Engineer: The target is a YcfA family protein: MKKISPTDWKTQVRIFEKAGCTFIRQSGDHLIFHHPSAKRAVVIPRYDEVPVTIILNNMKTIGMTREDYLRQIHE

The starting binder is an antibody Fv: VH: QVQLQESGPGLVKPSQTLSLTCSFSGFSLPSNGYGLGWIRQPSGKGLEWLAHIHWDDSKNYNPSLKSRLTISKDTSKNQVSLKITSVTAADTAVYFCAHSYHPNQPYRYWGQGTLVTVSS VL: DIQMTQSTSSLSASVGDRVTITCRASQSIGINLNWYQQKPGKAVKLLIYYAEVDFSGVPSRFSGSGSGTDYTLTISSLQQEDFATYFCQQSLSYSTTFGQGTKLEIK

Co-folded model of the target and the binder:
């Protein structure tokens, strides 16, 4: 079973933009995105290693499944 | 696939109004939150941003040219237009239209450009 | 408005060289810095956005860096097809502006 692992912030940006997120603004070291299906922002910290807890929270915010995420990371 | 095509008059006389049209496909302004911008480039020179129109009809203009510029959209025809009044030789340039998802986003897809020459 | 300065208008290099092109903003713009490539007779192409994110299909030899007011585009090993003019652009303000461009020429 493949597991969700930390990635750099640029990988997170690409994945979540492909899933329909739109960049709104930068707040400090955090990138703020909107998704039409979400009631709260997707937040990507500009880290070399974005923690899995942040990745999982952002997936939940936009309704992205584990399978969809893993498929996109391996494209 | 996003496709953009500029069209314009080619030649315009000084003091006239220059009208440009960008026809696009592969996206729709009202349904997807898209925007279009106009950028020009005089021969051998850099890029000069002119204007942007967003799907919600919000508009932004280059402040130094704002009094001469009008941007508009016709969503039923998938077209965006730019008018530049009172043209001079300084308006001779290749004119590009380009697509972005939001005014604070990069221009992701560009047309090939259309040359407009202002000559008496 | 926010002025973007590319202090080098022309740069000569050979295939295989590491090339750095610089861009300075008149005020802090954060990650709102984008890089474009323009070749004669071809559409302008987005290379890098949010200062460091590669656009789709861009070769890995292109990278962006910088923050605040000072930004660089780096080509790690120059290829024949990379001879072009490169523009930076700030997208922080809705009144966006471009740098003057840096023409990369064959030595």
């Amino acid at each position: 079973m493949k597991k969700i692992s930390p990635t750099d912030w640029k990988t997170q940006v690409r994945i979540f933009e492909k899933a329909g997120c739109t960049f709104i603004r930068q707040s400090g070291d955090h990138l703020i995105f909107h998704h039409p299906s979400a009631k709260r922002a997707v937040v990507i910290p500009r880290y070399d290693e974005v923690p899995v807890t942040i990745i999982l929270n952002n997936m939940k915010t936009i309704g992205m499944t584990r399978e969809d995420y893993l498929r996109q990371i391996h494209e | 696939q996003v496709q953009l095509q500029e069209s314009g008059p080619g030649l315009v006389k000084p003091s006239q109004t220059l009208s440009l049209t960008c026809s696009f496909s592969g996206f729709s302004l009202p349904s997807n939150g898209y925007g279009l911008g106009w950028i020009r480039q005089p021969s051998g020179k850099g890029l000069e941003w002119l204007a942007h129109i967003h799907w919600d009809d919000s508009k932004n203009y280059n402040p130094s040219l704002k009094s001469r510029l009008t941007i508009s959209k016709d969503t039923s025809k998938n077209q965006v237009s730019l008018k530049i009044t009172s043209v001079t030789a300084a308006d001779t340039a290749v004119y590009f239209c380009a697509h972005s998802y939001h005014p604070n986003q990069p221009y992701r897809y560009w047309g090939q450009g259309t040359l407009v020459t202002v000559s008496s | 408005d926010i002025q973007m300065t590319q202090s080098t208008s022309s740069l000569s290099a050979s295939v295989g060289d590491r090339v750095t092109i610089t861009c300075r903003a008149s005020q802090s713009i954060g990650i709102n810095l984008n890089w474009y490539q323009q070749k004669p007779g071809k559409a302008v192409k987005l290379l890098i956005y949010y200062a460091e994110v590669d656009f789709s299909g861009v070769p890995s030899r292109f990278s962006g860096s910088g923050s605040g007011t000072d930004y660089t585009l780096t080509i790690s090993s120059l290829q024949q097809e990379d001879f072009a003019t490169y523009f930076c652009q700030q997208s922080l303000s809705y009144s966006t502006t471009f740098g003057q461009g840096t023409k990369l020429e064959i030595k």

Where do they meet?

Analyst: The site spans target W9, K10, V13, R14 and E17 in helix, T22, F23, Q26, L31 and F33 in strands, and R46 in a loop. I mark binder residues HC or LC for heavy or light chain, numbered sequentially along each. All structures and binding outcomes here come from a prediction model, not from measurement. Each variant is compared with the template, the best design so far.

Engineer: HC R108 in CDR-H3 forms a salt bridge with target E17. Is HC R108P predicted to make a weaker binder?

Analyst: Yes, weaker, and the model cannot place the variant reliably. Proline removes the positive charge and constrains the backbone, either of which could be responsible. The starting design remains the template.

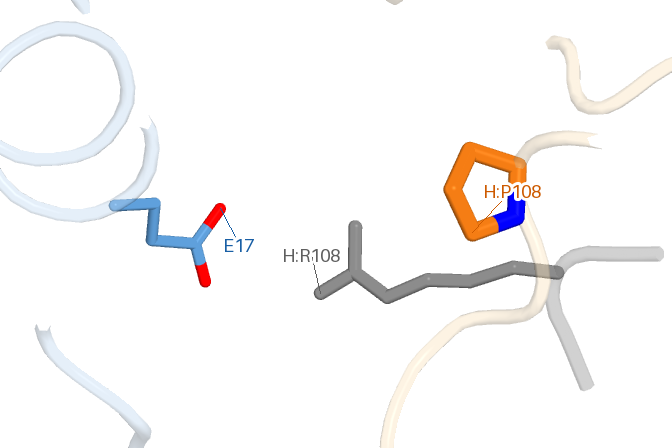
HC R108P beside target E17, with the old side chain gray, the new one orange and target residues blue. Throughout, dashed lines are the polar contacts of just the one model drawn; the description keeps to bonds found in a majority of the models.

Engineer: LC I31 in CDR-L1 rests against target F23, Q26, L31 and R46, with a backbone hydrogen bond to Q26. Is LC I31V affinity-enhancing, affinity-reducing or neutral in the model?

Analyst: It is predicted to be affinity-enhancing and becomes the template. Valine keeps those contacts except the one with F23. A smaller branched side chain may fit this spot more comfortably.

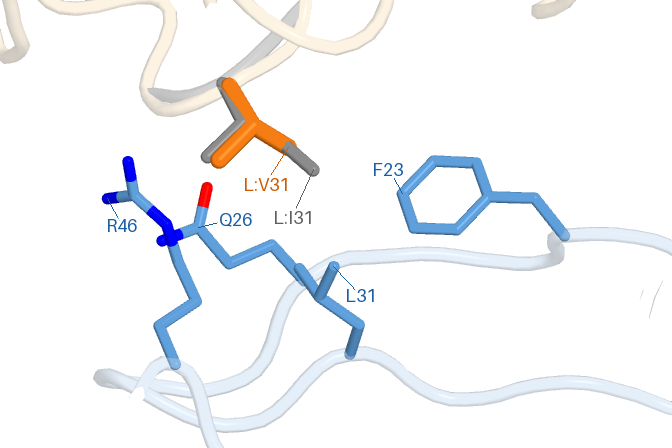
LC I31V with target F23, Q26, L31 and R46.

Engineer: HC N104 in CDR-H3 hydrogen-bonds to the backbone of target I24. Does HC N104L leave predicted binding unchanged?

Analyst: No, it goes down, so asparagine stays. Leucine only grazes target F23 and I24. A nonpolar side chain is probably a poor match for the polar backbone there.

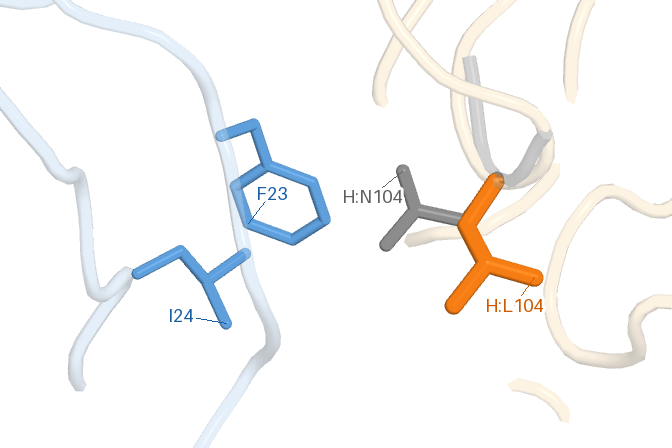
HC N104L with target F23 and I24.

Engineer: LC G30 in CDR-L1 lightly brushes target Q26. Explain what LC G30F does to binding.

Analyst: It greatly impairs predicted binding, and glycine is kept. No dependable bound arrangement emerges. There may be no room for a ring, or the loop may need glycine's backbone freedom.

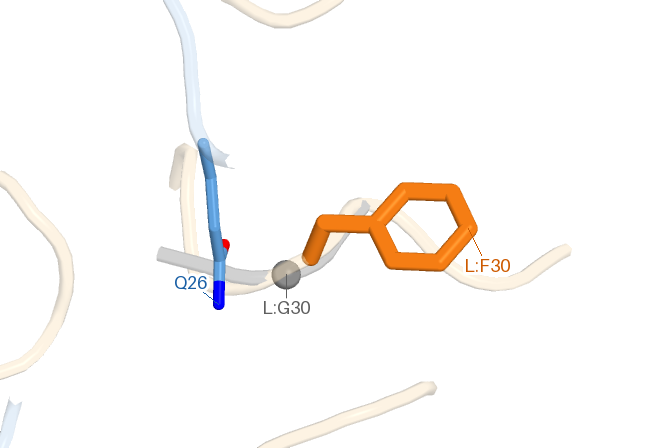
LC G30F laid onto the template's pose, with target Q26.

Engineer: In this template, LC D54 in CDR-L2 makes only marginal contact with target R14. Does LC D54E weaken the modelled interaction?

Analyst: No, it is essentially unaffected, so the template keeps aspartate. The longer glutamate forms salt bridges with target K10 and R14. LC E52 also gains a backbone hydrogen bond to target K10, while LC V53 loses its packing against target V13. These changes may offset one another, and salt bridges often add little once the cost of displacing water is paid.

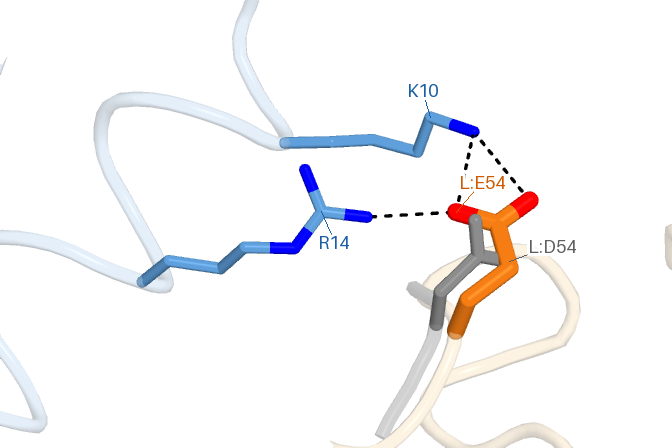
LC D54E with target K10 and R14.

Engineer: LC Y49, a framework residue, lies against target E17 and hydrogen-bonds to it. Is LC Y49H expected to make a weaker binder?

Analyst: Yes, weaker, so tyrosine stays. Histidine hardly reaches E17, and neighbouring LC Y50 loses contact with target F33. Tyrosine's length probably delivers the hydrogen bond, and its ring may help position that neighbour.

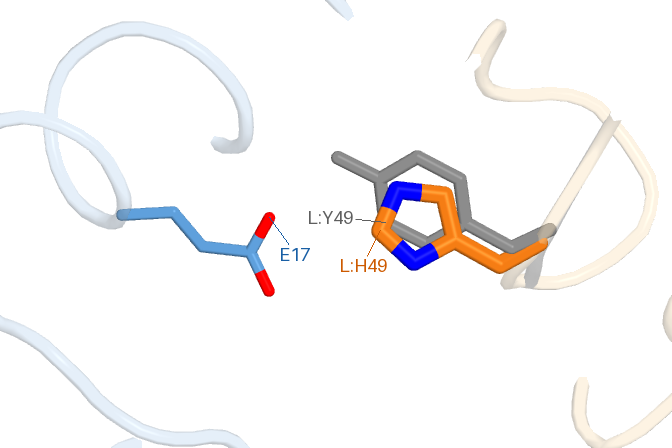
LC Y49H with target E17.

Engineer: LC E52 in CDR-L2 leans on target W9 and forms a salt bridge with target R46. How would you classify LC E52V?

Analyst: Strongly affinity-reducing in the prediction, and it is not carried forward. Its placement is too uncertain to read contacts from. Valine is short and uncharged, so losing the pairing with R46 is a likely cause.

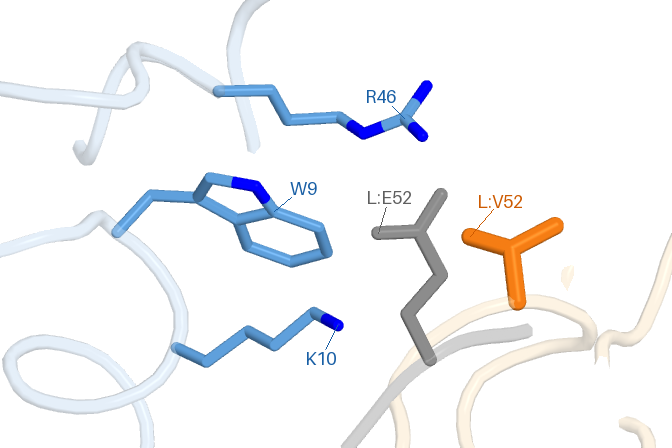
LC E52V with target W9, K10 and R46.

Engineer: LC Y50 in CDR-L2 nestles against target V13, E17, F23 and F33, and hydrogen-bonds to E17. Does LC Y50T leave computed binding unchanged?

Analyst: No, it drops sharply, and the template stands. The model finds no convincing way to seat this variant. Threonine retains a hydroxyl, but presumably cannot span the target's helix and strands as the aromatic ring does.

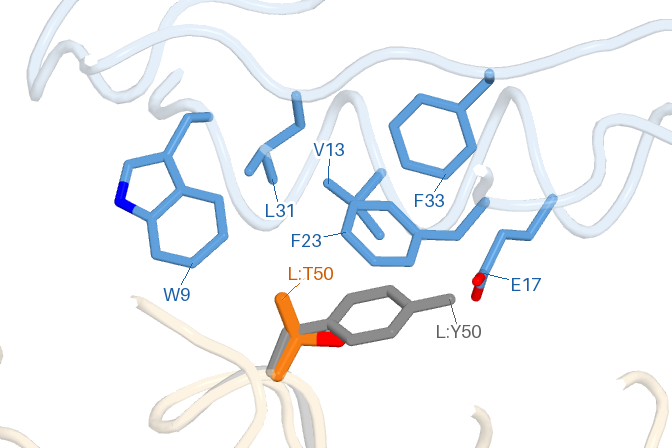
LC Y50T laid onto the template's pose, with target W9, V13, E17, F23, L31 and F33.

Engineer: HC H102 in CDR-H3 has only a glancing contact with target T22. What does HC H102T do to binding?

Analyst: It enhances predicted binding and joins LC I31V in the template. Threonine makes no consistent contact with the target, and HC N104 loses its hydrogen bond to the target I24 backbone, so the contacts do not explain the gain. This also suggests that losing that bond is not the whole story for HC N104L.

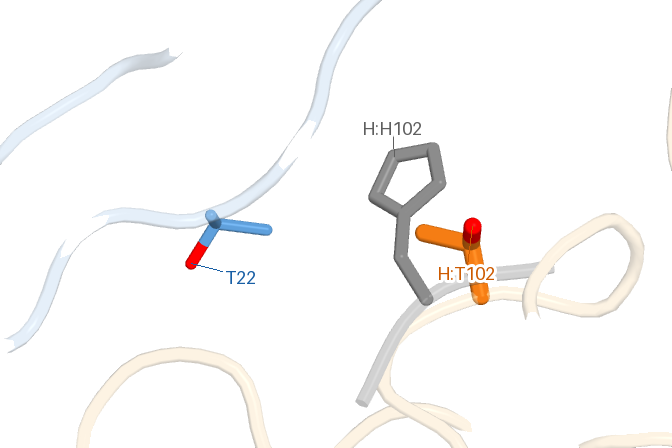
HC H102T with target T22.

Engineer: HC Q105 in CDR-H3 hydrogen-bonds to the backbone of target F23. Does HC Q105N weaken the modelled interaction?

Analyst: No, the interaction is predicted to tighten, and the replacement enters the template. Asparagine keeps the bond to F23. With one less methylene, it may hold the amide in place at a smaller cost in flexibility.

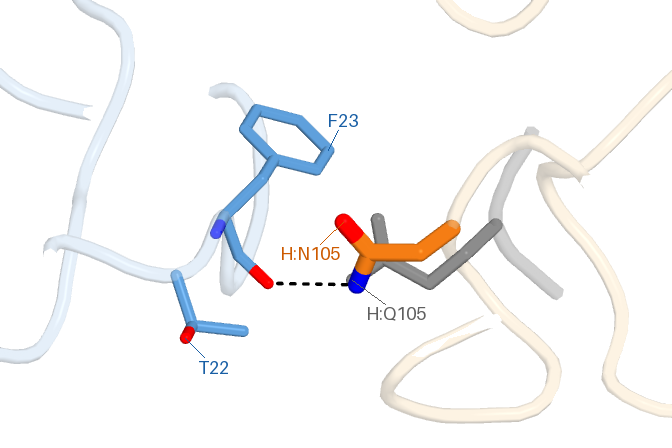
HC Q105N with target T22 and F23.

Engineer: LC E52 still contacts target W9 and pairs with target R46. Does LC E52D make a weaker binder in the prediction?

Analyst: Yes, far weaker, so glutamate stays. The modelled complex is unreliable. Aspartate keeps the charge but, like valine, is shorter, which suggests that charge alone is insufficient and the side chain must reach far enough to meet W9 and R46.

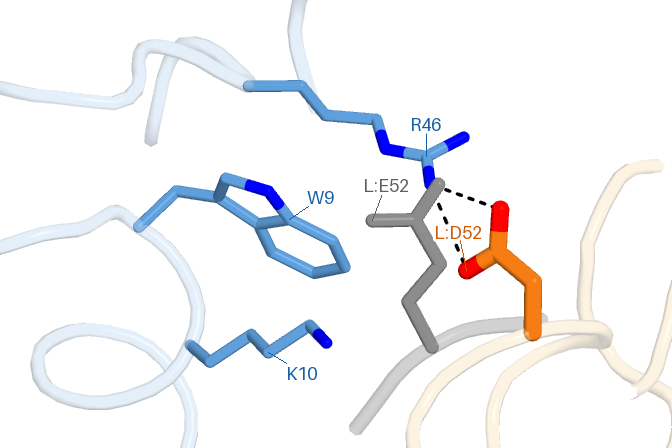
LC E52D with target W9, K10 and R46.

Engineer: HC N105 now holds the hydrogen bond to the target F23 backbone. Classify HC N105S as enhancing, reducing or neutral for predicted affinity.

Analyst: Reducing, by a large margin, and the template keeps asparagine. Serine has no lasting contact with the target. It can form hydrogen bonds, but is probably too short to make this one.

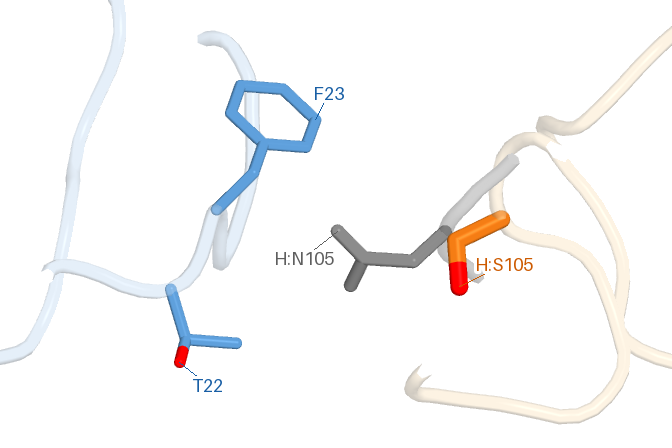
HC N105S with target T22 and F23.

Engineer: LC V53 in CDR-L2 sits against target W9, K10 and R14. Does LC V53D leave modelled binding unchanged?

Analyst: No, it falls steeply, and valine is retained. The variant has no well-defined position on the target. An acid might seem suited to lysine and arginine, but valine probably uses their hydrocarbon stems and the tryptophan ring, where burying a charge would be costly.

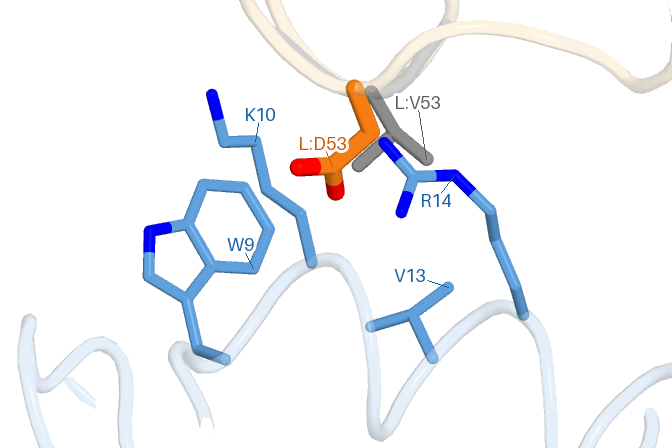
LC V53D laid onto the template's pose, with target W9, K10, V13 and R14.

Engineer: Take the same valine, against target W9, K10 and R14. Explain what LC V53Y does.

Analyst: It severely impairs predicted binding, so the template is unchanged. Again there is no trustworthy structure. Tyrosine is probably too bulky, and together with the aspartate result this points to a need for a side chain both small and nonpolar.

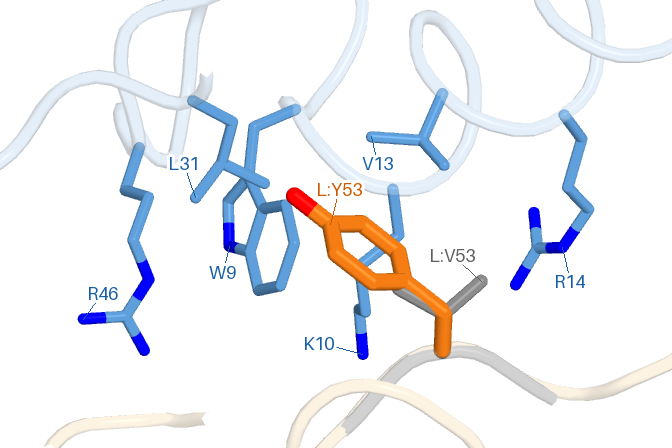
LC V53Y laid onto the template's pose, with target W9, K10, V13, R14, L31 and R46.

Engineer: Return to HC N105 and its bond to the target F23 backbone. Does HC N105L weaken the computed interaction?

Analyst: Yes, greatly, and asparagine stays. Leucine lies against F23 but makes no hydrogen bond. Since it is roughly asparagine's shape, and serine also fares badly, the position appears to need both polarity and the appropriate reach.

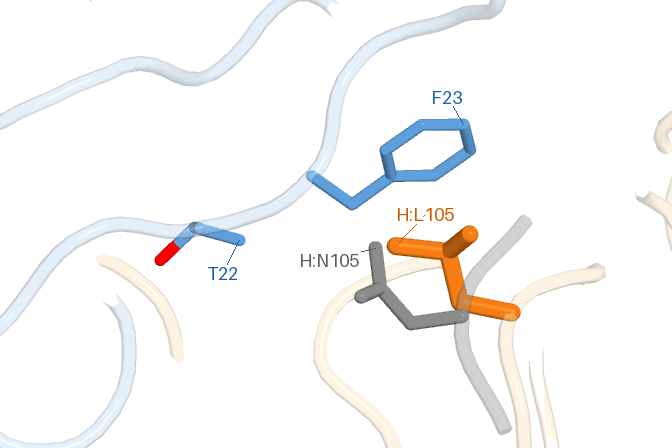
HC N105L with target T22 and F23.

Engineer: Which design ranks best overall?

Analyst: The one carrying LC I31V, HC H102T and HC Q105N: VH: QVQLQESGPGLVKPSQTLSLTCSFSGFSLPSNGYGLGWIRQPSGKGLEWLAHIHWDDSKNYNPSLKSRLTISKDTSKNQVSLKITSVTAADTAVYFCAHSYTPNNPYRYWGQGTLVTVSS VL: DIQMTQSTSSLSASVGDRVTITCRASQSIGVNLNWYQQKPGKAVKLLIYYAEVDFSGVPSRFSGSGSGTDYTLTISSLQQEDFATYFCQQSLSYSTTFGQGTKLEIK

It is predicted to bind far better than the start, and its interface is modelled with confidence.

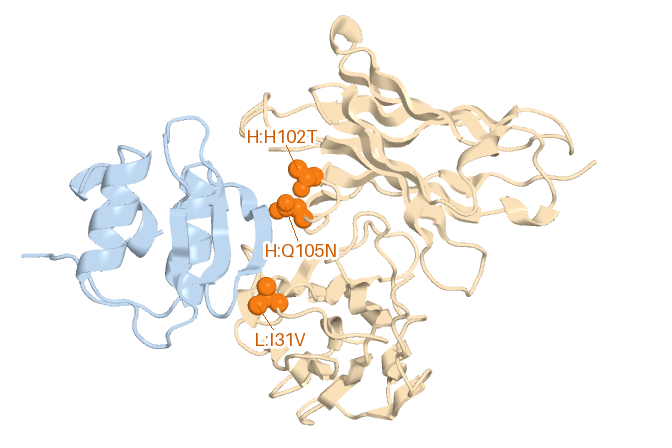
The whole final complex, with the target pale blue, the binder pale orange and side chains that differ from the start as orange spheres.

Engineer: What does this target want from a binder?

Analyst: The predictions favor a closely fitted CDR-L2: tyrosine at LC 50 across target V13, E17, F23 and F33, a full-length glutamate at LC 52 for target W9 and R46, and a compact nonpolar valine at LC 53 against target W9, K10 and R14. Either acid serves at LC 54, near target R14. They also favor keeping LC Y49 and HC R108 as hydrogen-bond and charge partners for target E17.

Along the strands, they favor asparagine at HC 105 for the target F23 backbone, valine at LC 31 against target Q26, L31 and R46, and glycine at LC 30. HC Y101 rests on target T22, though no variant tests it. Threonine at HC 102 and asparagine at HC 104 are preferred for reasons the final contacts leave unclear.

They disfavor large rings at LC 30 or 53, an acid at LC 53, shorter side chains at LC 49, 50 or 52, leucine at HC 104 or 105, serine at HC 105 and proline at HC 108. Even with the chemistry preserved, one methylene can move predicted binding in either direction, so length deserves as much attention as charge and polarity.